The target is the NifU C-terminal domain-containing protein of the NIF FeS cluster assembly system, from the Parcubacteria group: MDVEKEIEQVLVSVRPMLALHRGGVDFVSYDAETKTANLRLTGTCQGCPLADLTLKEGIQDILRQKVAAVERVEAVS

The starting binder is an antibody Fv: VH: QVQLQESGPGLVKPSQTLSLTCSFSGFSLSTSGMPYGWIRQPSGKGLEWLAHIESDDDKYYNPSLKSRLTISKDTSKNQVSLKITSVTAADTAVYFCARVEFFGDRLSSWGQGTLVTVSS VL: DIQMTQSTSSLSASVGDRVTITCRASQSVGNNVNWYQQKPGKAVKLLIYWYFVIQSGVPSRFSGSGSGTDYTLTISSLQQEDFATYFCQQGNPESSTFGQGTKLEIK

Co-folded model of the target and the binder:
Amino acid sequence: MDVEKEIEQVLVSVRPMLALHRGGVDFVSYDAETKTANLRLTGTCQGCPLADLTLKEGIQDILRQKVAAVERVEAVS
Amino acid sequence: QVQLQESGPGLVKPSQTLSLTCSFSGFSLSTSGMPYGWIRQPSGKGLEWLAHIESDDDKYYNPSLKSRLTISKDTSKNQVSLKITSVTAADTAVYFCARVEFFGDRLSSWGQGTLVTVSS
Amino acid sequence: DIQMTQSTSSLSASVGDRVTITCRASQSVGNNVNWYQQKPGKAVKLLIYWYFVIQSGVPSRFSGSGSGTDYTLTISSLQQEDFATYFCQQGNPESSTFGQGTKLEIK
């Protein structure tokens, strides 16, 4: 299974929780050189920078354990 | 490291309002950016979530208790407060405050708890 | 409301044992299950979040697993300091609920 499909499977699993906060997440790109998944956080969470950081770190913890090719997550606009 | 400390009256008479305050220290980021919540535990029983307040002042209450609960925050004092109106003996419990992490609403740091007894 | 059920209220074990504590949700909780440790006189401690992610500072002998409605906390080699009460929680911002707890006692 390619890396982008593995990342998307993880994101599907977290979207219901984000939706309870009226938030969302989109996959943007994967950078193989830095092993970085670039994501876009959406919805009401964007009005709070600390909330964005917390979501990024939680999603990063999950991705690092479920997708061997991913070491970090970055939030992009 | 965040440290939380509950403050409460110890003893409250039935039908009165129970007021609790949670004070925070050791946090390197503004507390206005983090949610905080209240949990209680009656003696020998389980944990019951009561309420939490978001950084943007959105408030969430346990539906079974919502009509009696009010949560608020004072960011200038690094404090969150909870009021419970019309208390009865069923409100006797140890009351905890905790930091609520936005991802998954997990309770990452808890206070030591403060016992409140409702007795005439 | 989503009910979280810990079917075992008390469990006896010896130091070195592998211990598993279970938690069942009344409906799917989307893997948003957290685990806590409570000892008398101590602050409650978060162990596991998002059913399997180990909280920073928690020993690696703790692990979590599960899917759908069934979730478990495992201690791979029980230590003296692990005797405590363990709670699961489903993390719903509008109606969070806890299991009733499992007390782990020394045999």

Numbering is sequential along each chain. Binder residues carry H: (heavy) or L: (light), and target residues have no prefix. Every structure and binding outcome here is computed, not measured.

The site is largely hydrophobic. In CDR-H3, H:Phe103 lies against Val14, Met17, Leu55, Gly58, Ile59 and Ile62, while H:Phe102 and H:Asp105 meet His21. CDR-L2 also covers Met17 and Ile62, extending to Gln65 and Lys66. Each candidate is compared with the incumbent, the best design so far.

## Candidate 1

The predicted summary for H:p.Phe27Tyr/H:p.Ser55Gly/L:p.Asn92Asp is a neutral change. H:Tyr27 loses a faint contact with target Leu50, L:Asp92 gains one with Leu20, and neither serine nor glycine at H:55 engages the target. These are peripheral changes, and the starting design remains the incumbent.

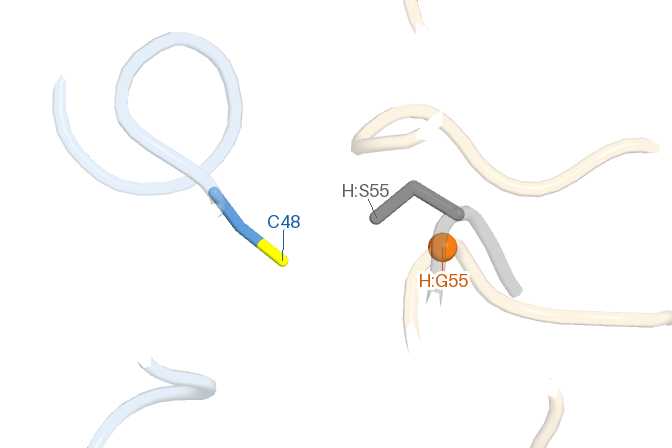
H:p.Ser55Gly is shown near Cys48, with the old side chain gray, the new orange and target residues blue. These views use one predicted model apiece and draw its polar contacts as dashes; only those that persist from model to model count as bonds in the text.

## Candidate 2

Predicted binding after H:p.Met34Val/L:p.Tyr51Glu is about the same. H:Met34 only grazes target Leu50 and Thr54, as L:Tyr51 does Lys66. The replacements give up these contacts at little apparent cost, but are not kept.

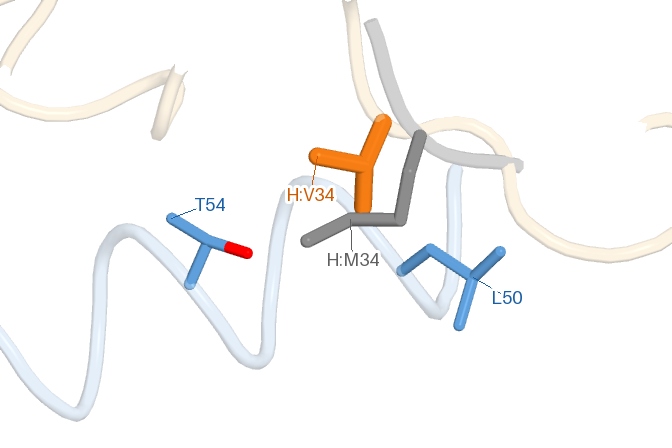
H:p.Met34Val is shown with target Leu50 and Thr54.

## Candidate 3

Following H:p.Phe102Val, predicted affinity increases relative to the incumbent. The phenylalanine spans His21, Cys45, Ala51, Thr54 and Leu55. Valine keeps His21 and Leu55, and neighboring H:Glu101 now rests on Thr54. A compact branched side chain may let CDR-H3 seat better, even though it covers less surface. The substitution is carried forward.

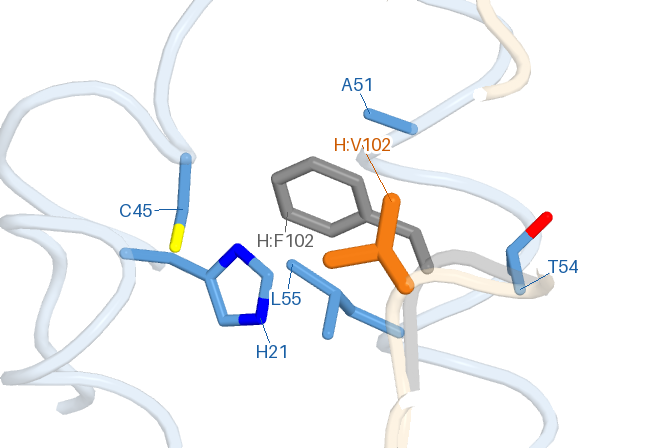
H:p.Phe102Val is shown among His21, Cys45, Ala51, Thr54 and Leu55.

## Candidate 4

With L:p.Trp50Ser, the binder's modelled hold loosens greatly. The CDR-L2 tryptophan covers Val14, Met17 and Ile62, whereas the serine variant cannot be placed reliably. A small polar side chain probably leaves this hydrophobic patch poorly covered. The incumbent stays.

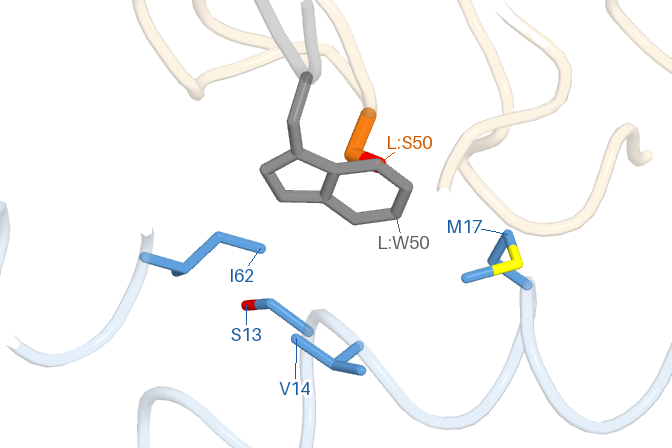
L:p.Trp50Ser is shown with Ser13, Val14, Met17 and Ile62.

## Candidate 5

For H:p.Met34Val/H:p.Ser55Trp/L:p.Ile54Leu, the prediction is an improvement. In CDR-H2, H:Trp55 reaches Cys48 in a target loop that serine did not engage. H:Val34 preserves methionine's contact with target Leu50, and L:54 has no steady contact before or after. The broad indole ring is a plausible source of the gain, although its effect is not isolated. All three are kept.

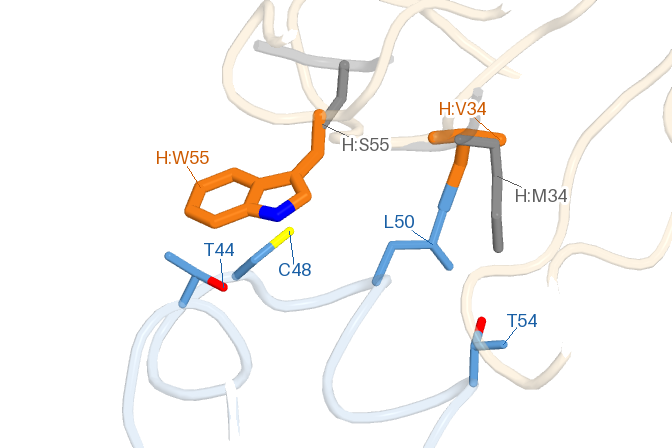
H:p.Met34Val/H:p.Ser55Trp is shown with target Thr44, Cys48, Leu50 and Thr54.

## Candidate 6

Computed binding after H:p.Arg106Leu is far weaker. This CDR-H3 arginine has no lasting target contact, yet the leucine variant has no dependable binding mode. Contacts do not explain the loss, though arginine may support the loop's shape. It is retained.

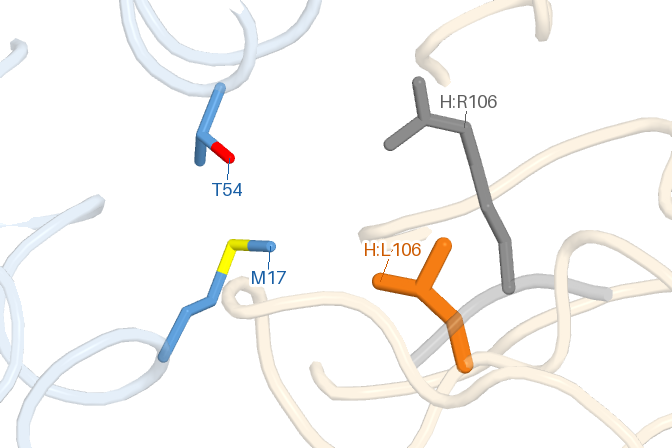
H:p.Arg106Leu is shown with Met17 and Thr54.

## Candidate 7

Following H:p.Asp105Asn/L:p.Asn32Trp, predicted affinity decreases sharply. Neutral H:Asn105 loses the aspartate's hydrogen bond to His21, while L:Trp32 presses on Met17, which asparagine only brushed. The light chain adds packing on Ser13 and Ile62, but H:Val102 leaves Leu55 and L:Tyr51 loses its bond to Lys66. Extra packing may not repay the lost polar bonds. Neither substitution is kept.

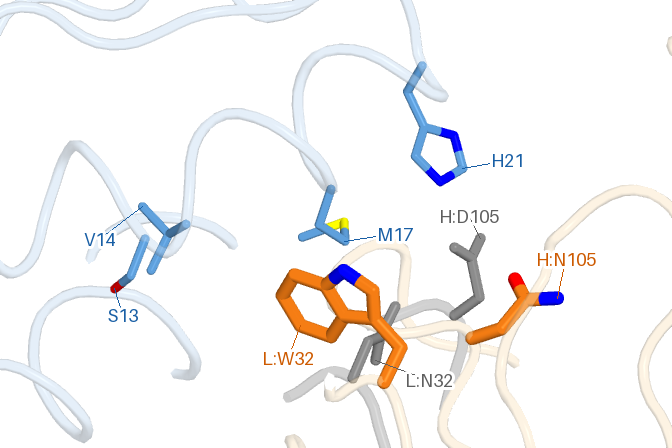
H:p.Asp105Asn/L:p.Asn32Trp is shown with Ser13, Val14, Met17 and His21.

## Candidate 8

With L:p.Trp50Leu, the predicted hold tightens. Leucine keeps Met17 but releases Val14 and Ile62, and the binder shifts. L:Asn31 now hydrogen-bonds to the Ser13 backbone, L:Tyr51 also bonds to Ser13, and H:Asp105 packs against His21. Heavy-chain contacts with target Leu50 and Leu55 are lost, as is the salt bridge from H:Asp58 to Arg22. Unlike serine, leucine seems to preserve hydrophobic cover while making room for a better fit. It is carried forward.

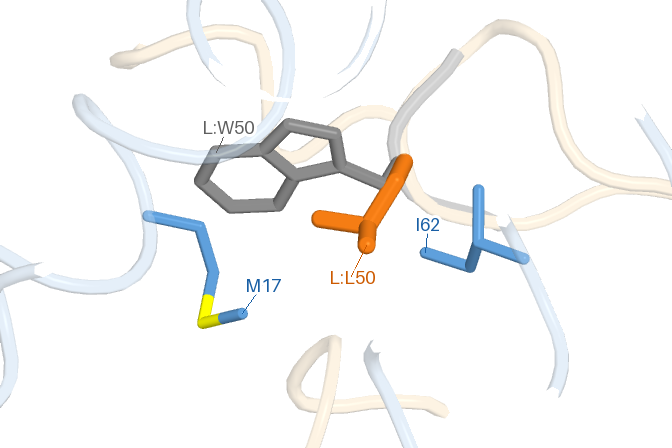
L:p.Trp50Leu is shown with Met17 and Ile62, the old binder overlaid on the new pose.

## Candidate 9

The computed result for L:p.Gly30Tyr/L:p.Phe52Ile is a large setback. L:Tyr30 packs against Pro16, which glycine scarcely met. L:Ile52 holds Lys66 but lacks the ring's contacts with Ser13 and Ile62, and both hydrogen bonds to Ser13 disappear. Losing that anchorage is a likely cause, and the pair is dropped.

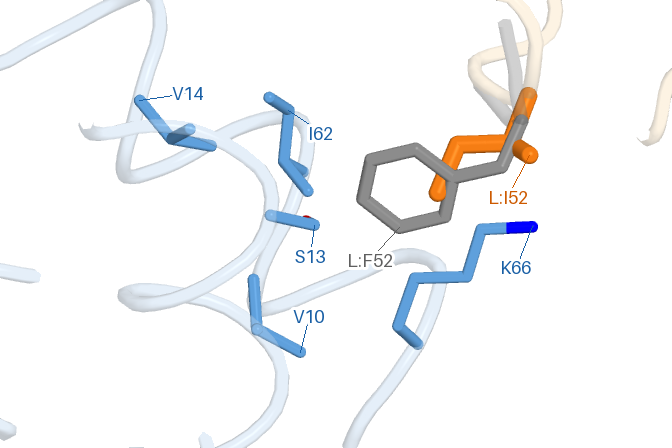
L:p.Phe52Ile is shown with Val10, Ser13, Val14, Ile62 and Lys66.

## Candidate 10

Predicted binding after H:p.Glu54Tyr/L:p.Tyr49Arg is much weaker. In the incumbent, H:Glu54 has no steady contact and the framework residue L:Tyr49 skims Ile62. The variant yields no credible complex. A charge beside hydrophobic Ile62 may be costly, but either substitution could be responsible, and neither is kept.

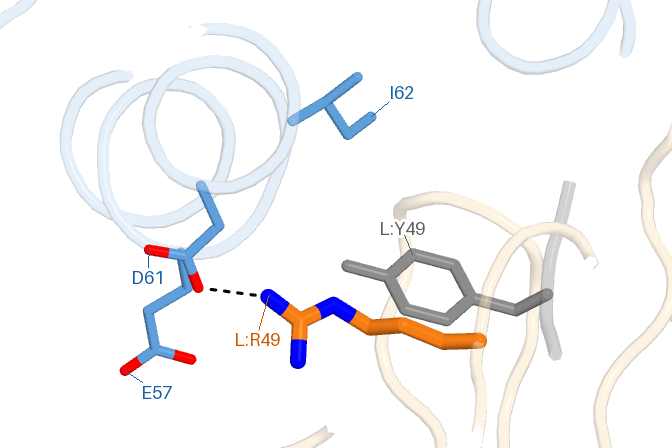
L:p.Tyr49Arg is shown with Glu57, Asp61 and Ile62.

## Candidate 11

Following H:p.Phe103Trp/H:p.Gly104Ile/L:p.Val53Ala, expected affinity falls far below the incumbent's. H:Phe103 fits among Met17, Leu55, Gly58, Ile59 and Ile62, but in the shifted complex tryptophan meets Leu18, His21 and Thr54 instead. H:Ile104 leans on Met17, the shorter L:Ala53 hardly reaches Ile62, and several Ser13 contacts are lost. The enlarged CDR-H3 tip may no longer fit its pocket. The incumbent stands.

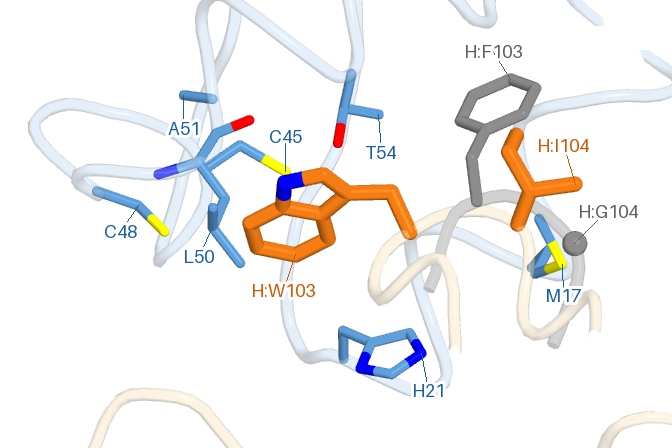
H:p.Phe103Trp/H:p.Gly104Ile is shown with target residues including Met17, His21 and Thr54.

## Candidate 12

With H:p.Phe103Leu/L:p.Val53Asn/L:p.Leu54Pro, the modelled hold loosens markedly. H:Leu103 keeps Gly58 and Ile59 and gains Leu18, but loses Met17, Leu55 and Ile62. Polar L:Asn53 gives up valine's packing on Ile62. The backbone bond from L:54 to Gln65 vanishes, consistent with proline's lack of an amide hydrogen. The binder shifts, gaining contacts at His21 and Leu20 but losing its Ser13 bonds. All three are discarded.

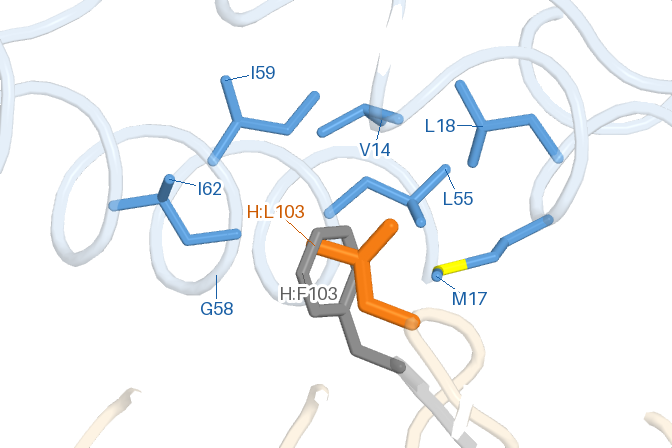
H:p.Phe103Leu is shown among Val14, Met17, Leu18, Leu55, Gly58, Ile59 and Ile62.

## Candidate 13

The predicted summary for H:p.Val102Asn/H:p.Gly104Phe is a setback. H:Val102 rests on Cys45 in the incumbent, whereas asparagine only grazes Thr54. In a shifted pose, H:Phe104 occupies Leu55, Gly58 and Ile62, while H:Phe103 leaves Met17, Gly58 and Ile59 for His21. The adjacent rings appear to compete for one pocket, and the incumbent stays.

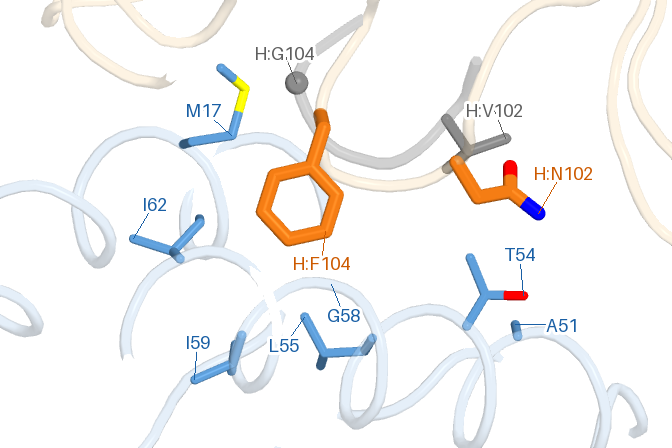
H:p.Val102Asn/H:p.Gly104Phe is shown with target residues including Thr54, Leu55, Gly58 and Ile62.

## Candidate 14

Computed binding after H:p.Glu54Ser/H:p.Val102Tyr/L:p.Leu54Pro is far weaker. No reliable complex emerges, so only the old contacts offer clues. H:Glu54 has none that persist, tyrosine puts bulk where valine meets Cys45, and proline may again break the backbone bond to Gln65. None of the three is kept.

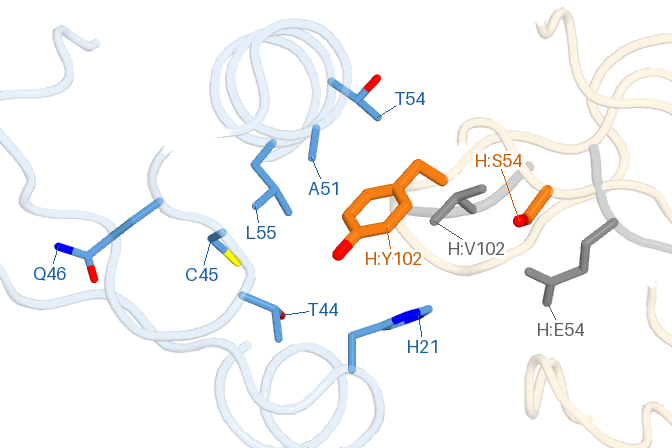
H:p.Glu54Ser/H:p.Val102Tyr is shown with target residues including His21, Cys45 and Thr54.

## Candidate 15

Following H:p.Ser30Leu/H:p.Ser32Ile, predicted affinity increases. Neither CDR-H1 position steadily contacts the target, before or after. Elsewhere, H:Val102 gains Thr54, H:Phe103 gains Leu18 and L:Asn32 gains Met17. The effect seems indirect, perhaps through loop packing, but the contacts do not reveal how. Both are carried forward.

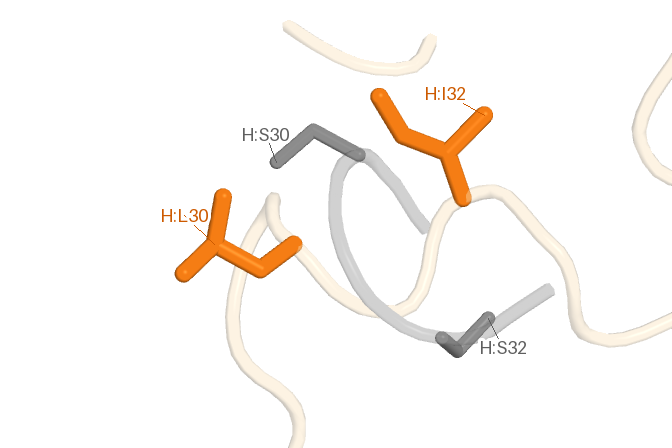
H:p.Ser30Leu/H:p.Ser32Ile is shown with the old binder overlaid on the new pose and no target residue near enough to draw.

## Candidate 16

With H:p.Val102Leu/L:p.Tyr49Met/L:p.Val53Trp, the expected hold loosens greatly. In the incumbent, H:Val102 sits against His21 and Thr54, and both light-chain residues meet Ile62. The variant has no trustworthy placement. Enlarging both valines may crowd the interface, though the effects cannot be separated. The incumbent remains.

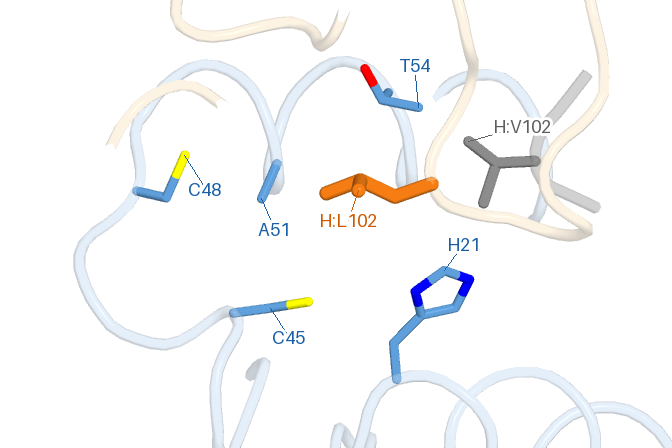
H:p.Val102Leu is shown with His21, Cys45, Cys48, Ala51 and Thr54.

## Candidate 17

For L:p.Gly30Asp/L:p.Leu50Trp, the prediction is a large setback. L:Asp30 settles on Pro16, and the restored tryptophan regains Val14 and Ile62. The binder shifts and forms hydrogen bonds to His21, Asp61 and Lys66, but L:Asn31 loses Ser13, H:Val102 loses Thr54 and H:Phe103 loses Leu18. The new bonds apparently do not compensate, and the pair is set aside.

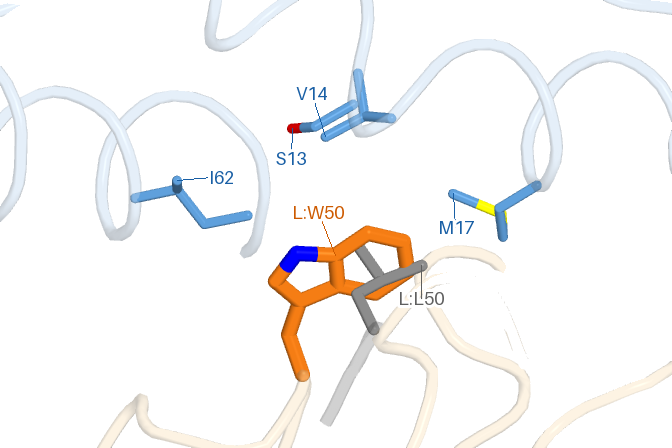
L:p.Leu50Trp is shown with Ser13, Val14, Met17 and Ile62.

## Candidate 18

Predicted binding after H:p.Val34Pro/L:p.Leu50Trp/L:p.Leu54Ile is much weaker. Tryptophan now lies across Pro16, Met17 and Leu20, H:Pro34 brushes target Leu50, and L:Ile54 preserves the Gln65 bond. The shifted pose puts H:Glu101 near the like-charged Glu57 and separates H:Phe103 from Leu55, L:Asn31 from Ser13 and L:Asn32 from Met17. Bulk at L:50 is again a suspect, and nothing is kept.

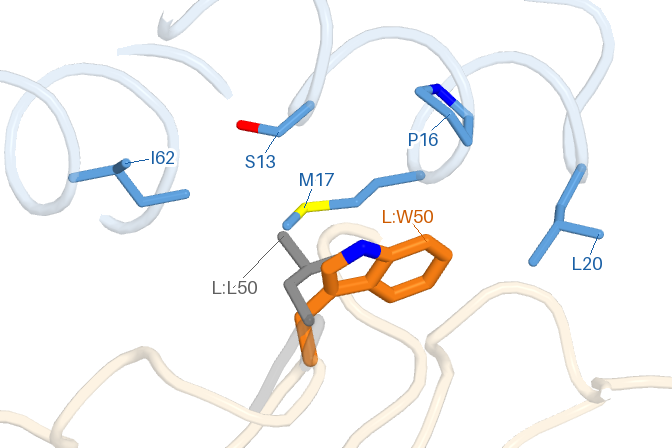
L:p.Leu50Trp is shown with Ser13, Pro16, Met17, Leu20 and Ile62.

## The resulting design

The best design is candidate 15, predicted to bind far better than the start: VH: QVQLQESGPGLVKPSQTLSLTCSFSGFSLLTIGVPYGWIRQPSGKGLEWLAHIEWDDDKYYNPSLKSRLTISKDTSKNQVSLKITSVTAADTAVYFCARVEVFGDRLSSWGQGTLVTVSS VL: DIQMTQSTSSLSASVGDRVTITCRASQSVGNNVNWYQQKPGKAVKLLIYLYFVLQSGVPSRFSGSGSGTDYTLTISSLQQEDFATYFCQQGNPESSTFGQGTKLEIK

It carries H:p.Ser30Leu/H:p.Ser32Ile/H:p.Met34Val/H:p.Ser55Trp/H:p.Phe102Val and L:p.Trp50Leu/L:p.Ile54Leu, and its interface is modelled with confidence.

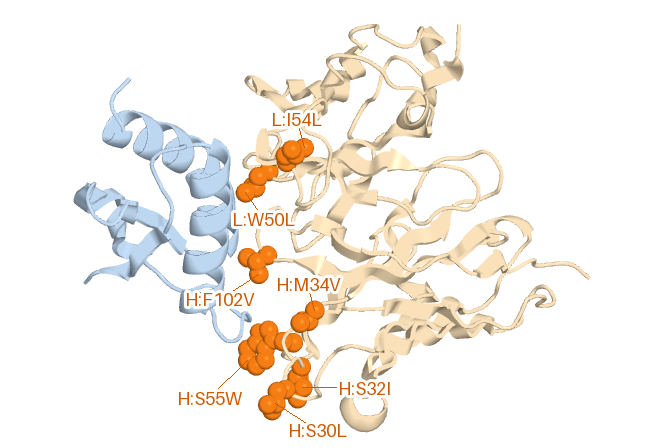
The final complex is shown with the target pale blue, the binder pale orange and side chains that differ from the start as orange spheres.

The predictions favor phenylalanine at H:103, filling the helical pocket of Val14, Met17, Leu18, Leu55, Gly58, Ile59 and Ile62. Around it they favor modest aliphatic side chains: valine at H:102 against His21 and Thr54, leucine at L:50 against Met17, and valine at L:53, beside L:Tyr49, against Ile62. Aromatic rings suit the edges, with H:Trp55 on Gly47, Cys48 and Pro49, and L:Phe52 between Ser13 and Lys66. Hydrogen bonds frame this packing, from H:Asp105 to His21, from L:Asn31 and L:Tyr51 to Ser13, and from the CDR-L2 backbone to Gln65 and Lys66. Away from the target, H:Arg106 and the hydrophobic pair at H:30 and H:32 are also favored.

The predictions disfavor serine or tryptophan at L:50 and a large ring at H:102. Less certainly, because these came with other substitutions, they disfavor resizing H:103, adding bulk at H:104, neutralizing H:105 and placing proline at L:54.